User: What is the target, and where is its site?

Reply: It is a Chitinibacteraceae enzyme of the catechol 2,3-dioxygenase-like lactoylglutathione lyase family. The site spans several strands, their neighbouring loops and a helix. All structures and binding effects here are computed, not measured.

User: The binder is an antibody Fv, with heavy (HC) and light (LC) chains each numbered sequentially.

Target: MTWTFDHVSLNASGQQEIARFFGDVLGWQPGYRPDFGFDGQWLYNGEQAAVHLLARPGTTPHVTFAHLAFRTDEAAEAVIERVRDSGYRWQAGRHPDKPAAQIFVELPGGVVLELEAPLTTPTGSPNEPTK

Starting Fv: VH: QVQLVQSGAEVKKPGASVKVSCKASGYTFTDYYMHWVRQAPGQGLEWMGTIYPYDGKTNYAQKFQGRVSMTRDTSTSTVYMELSSLRYEDTAVYYCARREGLRGVPPTPSSNQVMEYWGQGTLVTVSS VL: QSVLTQPASVSGSPGQSITISCTGTSSDIGKYGYVSWYQQHPGKAPKLMIYEDFFQASGVSSRFSGSKSGNTASLTISGLQAEDEADYYCFSLLSKKSGVFGGGTKLTVL

Structure prediction before any mutation:
């Protein structure tokens, strides 16, 4: 099983000033972001959206940690089974742009991980849509 | 863990109004929509609408437009559902329900439709 | 108003599998949202079993599974047990801001 670091999510109020810091200091600019139904920005290191800003109320700049995210090519169904067996609180959701699950797990102490894994077809054909 | 505690049973006459409260305790009150669902005796579940506690915005089922009003009080973590011009067929158990989100995971339209935690229900009886 | 169509009742024997269907129009199931499934025992509030078409809620047995094809969602219960006897409701969005329950299915375990 191979896991790749995908992004860090940060809660941010006063997002424009926070995004400007990432742009000026790191060279990471806002770019494409799927419609999640809430406000935010994705900040790109090259082609990777390395930081996800999650909008919080207020105009005063304030940033806190939200969650870490990893991705794998292992089937989401297998990942979910192991997450369920862990006994930790968890929830899953469908990725808005691709046939993948976003699986969130709360670790002791309150740190949340996002695990992204592909939803596969029952026939085992990778990257083919489920019929 | 989230608990949803509703106000007690009510008996009302036709034409009156009823206001049911739903107090949330546990984690975050403002991050997820609160749904209201009713169930007439011997009948199925009927979705009435939602309120988003963060900004107070509401969405009502077409059947209840003009008769229902949902409000919230963020200082007490309480949502209210008021149904006016009561009829005999409004006799039902009224439930509040919502999802408990994980910290650092904002709701989406798909996650907001999930009714994970339910109040105990409030019986409203409309009779002469 | 739109109603998601469920069979009024289904039955099965202990240890068997049963499937409960939930059929709507493209605006009820296939267009605006995912399906969730709720179990209700007499006198109790509903309990979430399945969300977003097929994810099991936390603490729900893997005997409960969900699927969706076209305008039909399905709840499958394998290894049927006496405590599974209950009413089952599907729920889906009509729009980004409005939802509807199915009519409900009474499951009897014989």
């Amino acid at each position: 099983m191979t896991w790749t670091f995908d992004h860090v999510s940060l809660n941010a109020s006063g997002q424009q000033e926070i995004a400007r810091f990432f742009g000026d200091v790191l060279g990471w600019q806002p770019g494409y972001r799927p419609d999640f139904g809430f406000d935010g920005q994705w900040l790109y290191n090259g082609e990777q959206a390395a930081v996800h800003l999650l909008a919080r109320p207020g105009t005063t700049p304030h940033v806190t940690f939200a969650h870490l995210a990893f991705r794998t090519d292992e089937a989401a169904e297998a990942v979910i089974e192991r997450v369920r067996d862990s006994g930790y609180r968890w929830q899953a959701g469908r990725h808005p742009d691709k046939p993948a699950a976003q699986i969130f797990v709360e670790l002791p102490g309150g740190v949340v991980l996002e695990l992204e894994a592909p939803l596969t077809t029952p026939t085992g054909s990778p990257n083919e849509p489920t019929k | 863990q989230v608990q949803l505690v509703q106000s007690g049973a009510e008996v009302k006459k036709p034409g009156a109004s009823v206001k049911v409260s739903c107090k949330a305790s546990g984690y975050t009150f403002t991050d997820y929509y609160m749904h209201w669902v009713r169930q007439a005796p011997g009948q199925g579940l009927e979705w009435m609408g939602t309120i988003y506690p963060y900004d107070g915005k509401t969405n009502y089922a077409q059947k209840f437009q003009g008769r229902v009003s949902m409000t919230r009080d963020t200082s007490t973590s309480t949502v209210y559902m008021e149904l006016s011009s009561l009829r005999y067929e409004d006799t039902a158990v009224y439930y509040c329900a919502r999802r408990e989100g994980l910290r650092g995971v904002p709701p989406t339209p798909s996650s907001n439709q999930v009714m994970e935690y339910w109040g105990q229900g409030t019986l409203v009886t409309v009779s002469s | 108003q739109s109603v998601l169509t469920q069979p009024a009742s289904v039955s099965g024997s202990p240890g068997q599998s049963i499937t409960i269907s939930c059929t709507g129009t493209s605006s009820d199931i296939g267009k605006y949202g995912y399906v969730s499934w709720y179990q209700q025992h007499p006198g109790k509030a509903p309990k979430l079993m399945i969300y977003e078409d097929f994810f099991q809620a936390s603490g729900v047995s893997s005997r409960f599974s969900g699927s969706k094809s076209g305008n039909t969602a399905s709840l499958t219960i394998s290894g049927l047990q006496a405590e599974d006897e209950a009413d089952y409701y599907c729920f889906s969005l009509l729009s980004k801001k409005s939802g509807v329950f199915g009519g409900g299915t009474k499951l009897t375990v014989l």

Binder residues carry HC or LC; bare ones are the target's. Each step is compared with the parent, the best design so far. Is HC P107S predicted to strengthen or weaken binding?

Reply: Neither; predicted binding stays about the same. This CDR-H3 proline only grazes F38, as does serine, so little seems to depend on the ring. The parent stays.

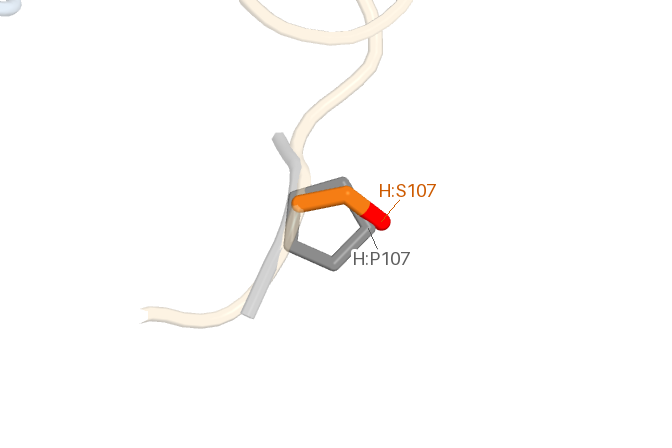
HC P107S, with no target residue close enough to draw; close-ups show old side chains in gray, new ones in orange and target residues in blue. Here and below, any dashes link polar atoms that lie close in one sampled model; the text goes by what most predictions agree on, which may be fewer bonds.

User: Would you expect HC R103K to destabilise the complex?

Reply: No, stability likely stays the same. The CDR-H3 arginine brushes A66, E106 and V112, and lysine still brushes A66 and V112. One long, basic side chain apparently substitutes for another. The swap is not kept.

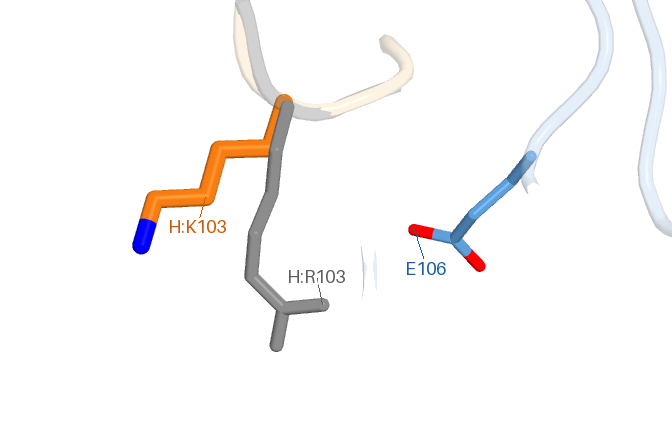
HC R103K beside target E106.

User: Tell me whether HC Y32D + LC E52Q gains or loses affinity.

Reply: It loses predicted affinity. In CDR-H1, aspartate gives up the tyrosine's faint touch on Q91. In CDR-L2, glutamine keeps the hydrogen bond to the R94 backbone and packs on G93, but removes a negative charge near that arginine. The pose shifts, and either swap could be responsible. Both are dropped.

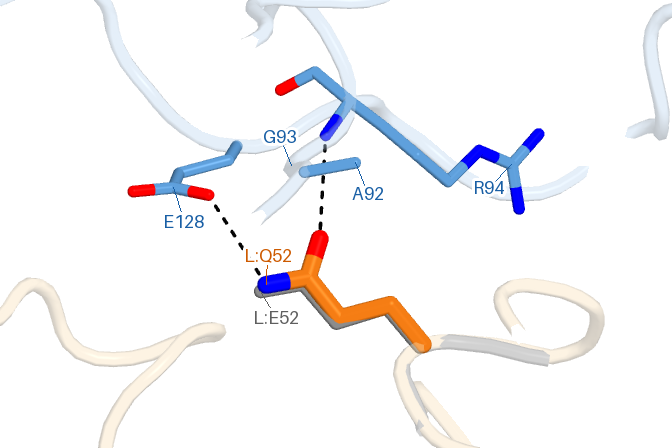
LC E52Q with target A92, G93, R94 and E128.

User: What is the expected affinity change for HC S111A + LC F54L?

Reply: A predicted increase. HC position 111, in CDR-H3, makes no steady contact either way, and the CDR-L2 leucine packs on R94 and L119 just as phenylalanine does. The contacts do not explain the gain or show which swap supplies it. Both enter the parent.

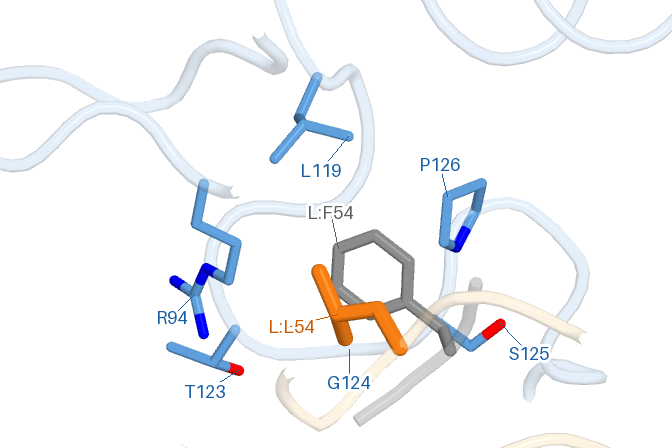
LC F54L with target R94, L119 and T123 through P126.

User: Is HC T108G + LC F55W predicted to strengthen or weaken binding?

Reply: Predicted to weaken it greatly, with no reliable pose to inspect. In the parent, HC T108 in CDR-H3 rests on F38, while LC F55 in CDR-L2 nestles among I80, A92, G93, R94 and A101. Glycine may loosen its loop and tryptophan may be too bulky, but this step cannot separate them. The parent stays.

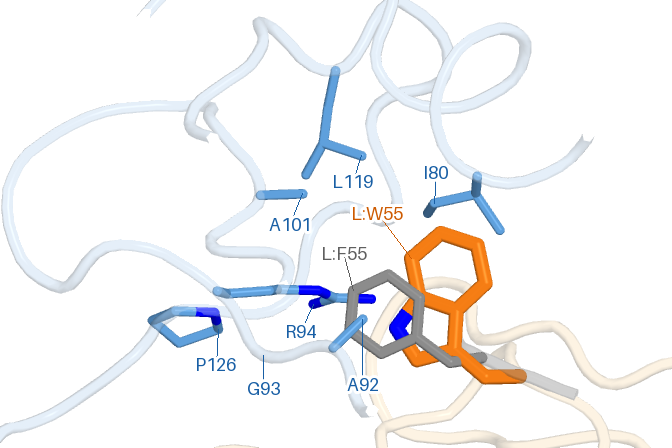
LC F55W with target I80, A92, G93, R94, A101, L119 and P126.

User: Would you expect HC L102N to destabilise the complex?

Reply: No, it is likely stabilised. The CDR-H3 leucine lies against R89, W90, Q91, F104, V105 and E106. Asparagine instead hydrogen-bonds to E106 and packs on V112. The pose shifts: HC R103 gains a backbone hydrogen bond to N11 and HC P107 settles on F38, while HC D31 loses its salt bridge with R56. A small polar group seems to let the loop seat better. The swap is kept.

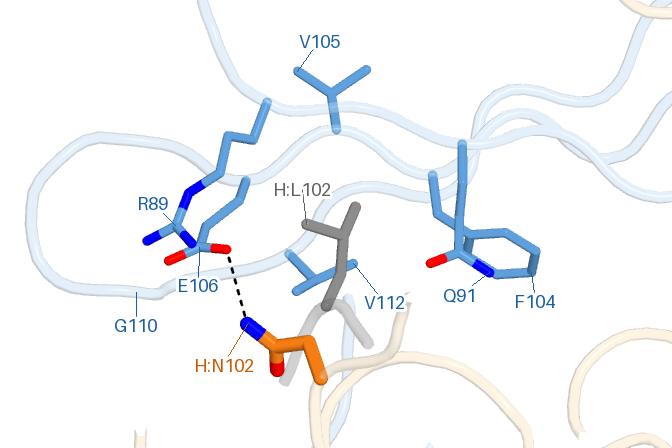
HC L102N with target R89, Q91, F104, V105, E106, G110 and V112.

User: Does HC E100W gain or lose affinity?

Reply: It gains affinity in the prediction. The CDR-H3 glutamate hardly reaches Q91, whereas tryptophan spreads over R89, W90, Q91 and E106, much of the surface the leucine has vacated. Covering it with a broad ring plausibly outweighs the loss of LC K96's contacts with D35 and G37. This becomes the parent.

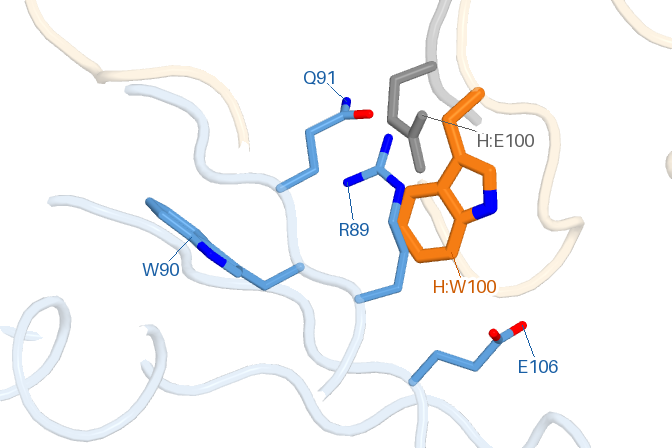
HC E100W with target R89, W90, Q91 and E106.

User: What affinity change is expected for LC Q56R?

Reply: An increase is expected. The CDR-L2 glutamine hydrogen-bonds to R84 on the helix. Arginine forms a salt bridge with E81 instead, which appears to outweigh the like charge of R84 nearby. Elsewhere, HC Y32 gains a hydrogen bond to Q91, and HC G26 a backbone one to R89. The swap carries forward.

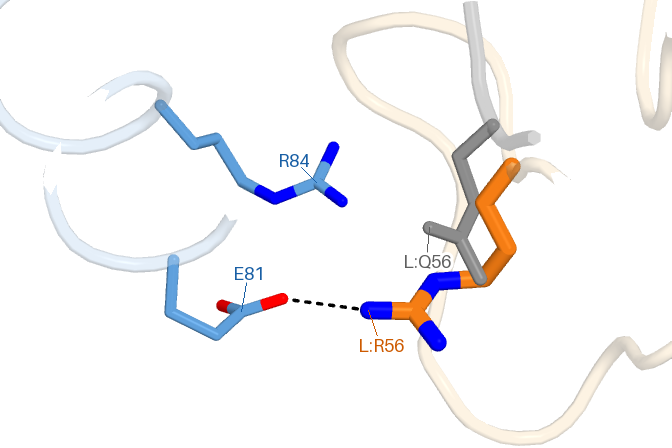
LC Q56R with target E81 and R84.

User: Is HC P106Y + HC P109S predicted to strengthen or weaken binding?

Reply: Predicted to weaken it sharply. In CDR-H3, HC P106 fits against F38, L54, H67 and F104; tyrosine keeps only F104 and adds Q91. Serine trades HC P109's contact with G37 for F36, and the pose shifts. Extra bulk or lost proline rigidity could be the cause. Neither swap is kept.

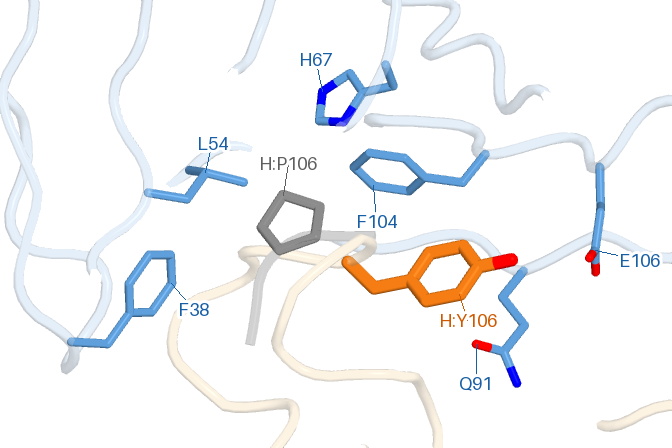
HC P106Y with target F38, L54, H67, Q91, F104 and E106.

User: Would you expect HC G26S to destabilise the complex?

Reply: No, predicted stability is about the same. Serine loses this CDR-H1 glycine's backbone hydrogen bond to R89 and makes no steady contact, suggesting that the bond contributes little. The parent stays.

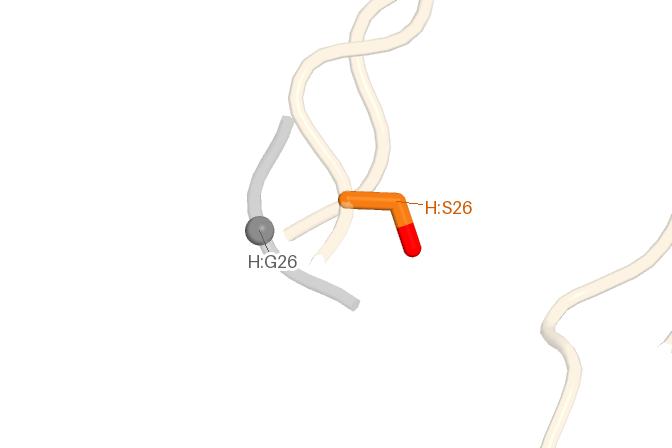
HC G26S, with no target residue close enough to draw.

User: Tell me whether LC F55W alone gains or loses affinity.

Reply: It loses a great deal of predicted affinity. Tryptophan keeps I80 and A92 and reaches P129, but lets go of G93, R94, A101 and L119. The larger ring probably cannot fit the phenylalanine's niche, which could also account for the earlier paired result. It is dropped.

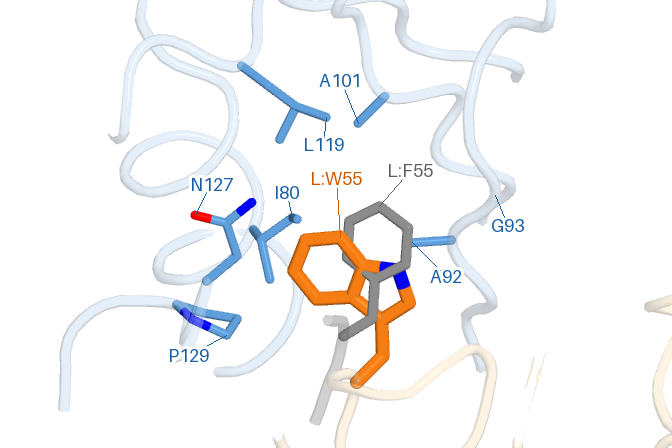
LC F55W with target I80, A92, G93, A101, L119, N127 and P129.

User: What is the expected affinity change for the reversal HC N102L?

Reply: A large predicted decrease. Asparagine's hydrogen bonds to E106 and the G110 backbone disappear, the pose shifts, and leucine returns to its old patch around W90 and Q91. It may now compete with HC W100 there. HC D31 regains its salt bridge with R56, apparently without compensating. Asparagine stays.

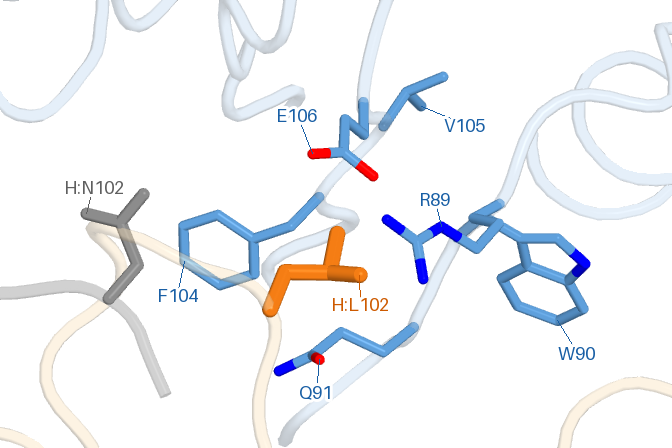
HC N102L, with the old binder laid onto the new pose, beside target R89, W90, Q91, F104, V105 and E106.

User: Is LC Y51H predicted to strengthen or weaken binding?

Reply: Predicted to weaken it severely. This framework tyrosine packs on A92 and hydrogen-bonds to its backbone. Histidine keeps the bond but loses the packing, and HC Y32 and HC R99 come away from Q91. The larger ring seems to help seat the interface, so the parent stays.

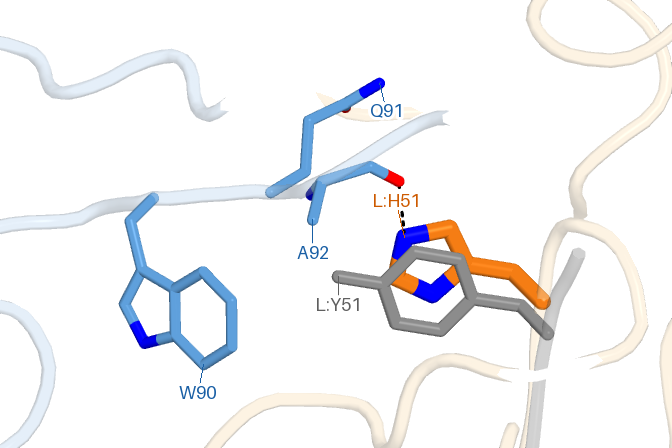
LC Y51H with target W90, Q91 and A92.

User: Would you expect HC Y54F to destabilise the complex?

Reply: No, stability is likely much the same. Either ring in CDR-H2 packs on P57, so the hydroxyl looks dispensable. The parent is unchanged.

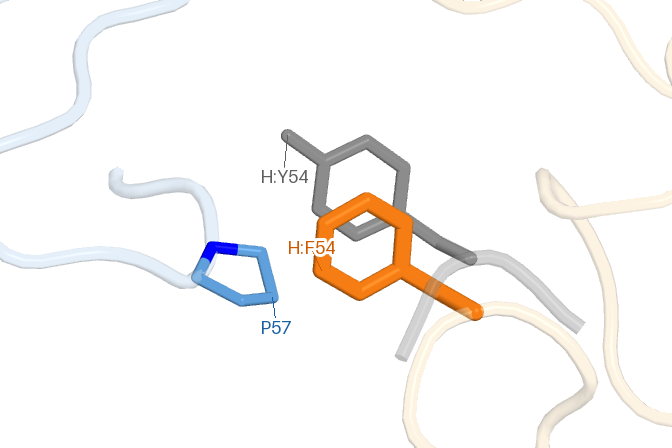
HC Y54F beside target P57.

User: Does HC R99E + HC P106W gain or lose affinity?

Reply: It is predicted to lose heavily, and no trustworthy pose emerges. One CDR-H3 swap reverses the charge of a residue resting on Q91. The other puts a large ring where proline fits against F38, L54, H67 and F104. Crowding would agree with the tyrosine result, but neither swap is isolated. Both are dropped.

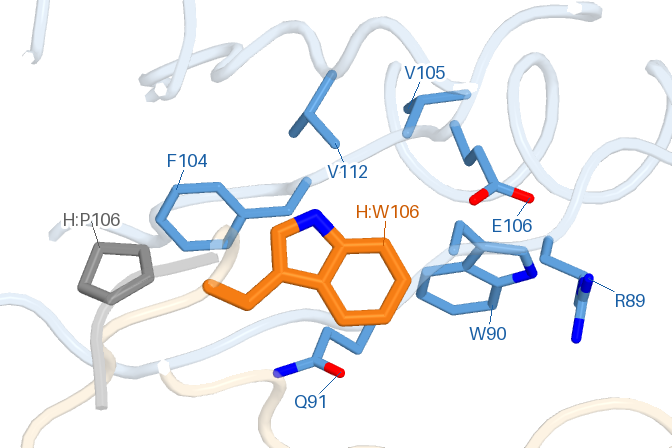
HC P106W, with the variant laid onto the earlier design's pose, beside target R89, W90, Q91, F104, V105, E106 and V112.

User: What affinity change is expected for HC R103A?

Reply: A large decrease is expected. The parent's arginine makes backbone hydrogen bonds to N11 and R56, despite sharing R56's charge. Alanine keeps only the N11 bond, and the pose shifts. Since lysine is tolerated in the starting design, length or positive charge may help position the loop, though the contacts do not show how. Arginine stays.

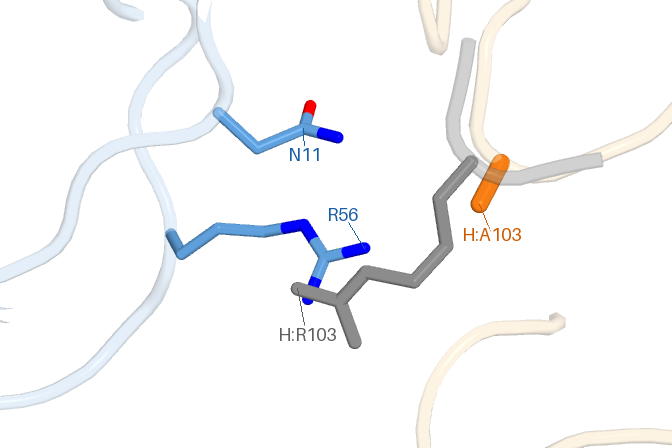
HC R103A with target N11 and R56.

User: Which design is best overall?

Reply: The one carrying HC E100W + HC L102N + HC S111A + LC F54L + LC Q56R. It is predicted to bind far better than the start, with a confidently modelled interface.

Final Fv: VH: QVQLVQSGAEVKKPGASVKVSCKASGYTFTDYYMHWVRQAPGQGLEWMGTIYPYDGKTNYAQKFQGRVSMTRDTSTSTVYMELSSLRYEDTAVYYCARRWGNRGVPPTPSANQVMEYWGQGTLVTVSS VL: QSVLTQPASVSGSPGQSITISCTGTSSDIGKYGYVSWYQQHPGKAPKLMIYEDLFRASGVSSRFSGSKSGNTASLTISGLQAEDEADYYCFSLLSKKSGVFGGGTKLTVL

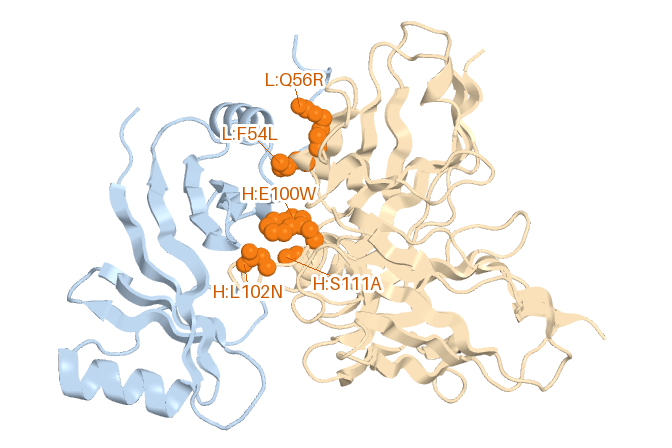
The whole final complex, with the target pale blue, the binder pale orange and side chains that differ from the start as orange spheres.

User: What does this target want from a binder?

Reply: In CDR-H3, the predictions favor a broad aromatic at HC 100 over R89 to Q91, a small hydrogen-bonding amide at HC 102 facing E106, and a long, basic side chain at HC 103. Proline at HC 106 seems worth keeping against F38 and F104, though the evidence comes only from paired swaps.

On the light chain, they favor tyrosine at LC 51 against A92, phenylalanine at LC 55 between I80 and R94, and arginine at LC 56 to pair with E81. HC 26, HC 54 and HC 107 tolerate the modest changes tried.

They argue against leucine at HC 102, alanine at HC 103, histidine at LC 51, tryptophan at LC 55 and, less certainly, bulky rings at HC 106.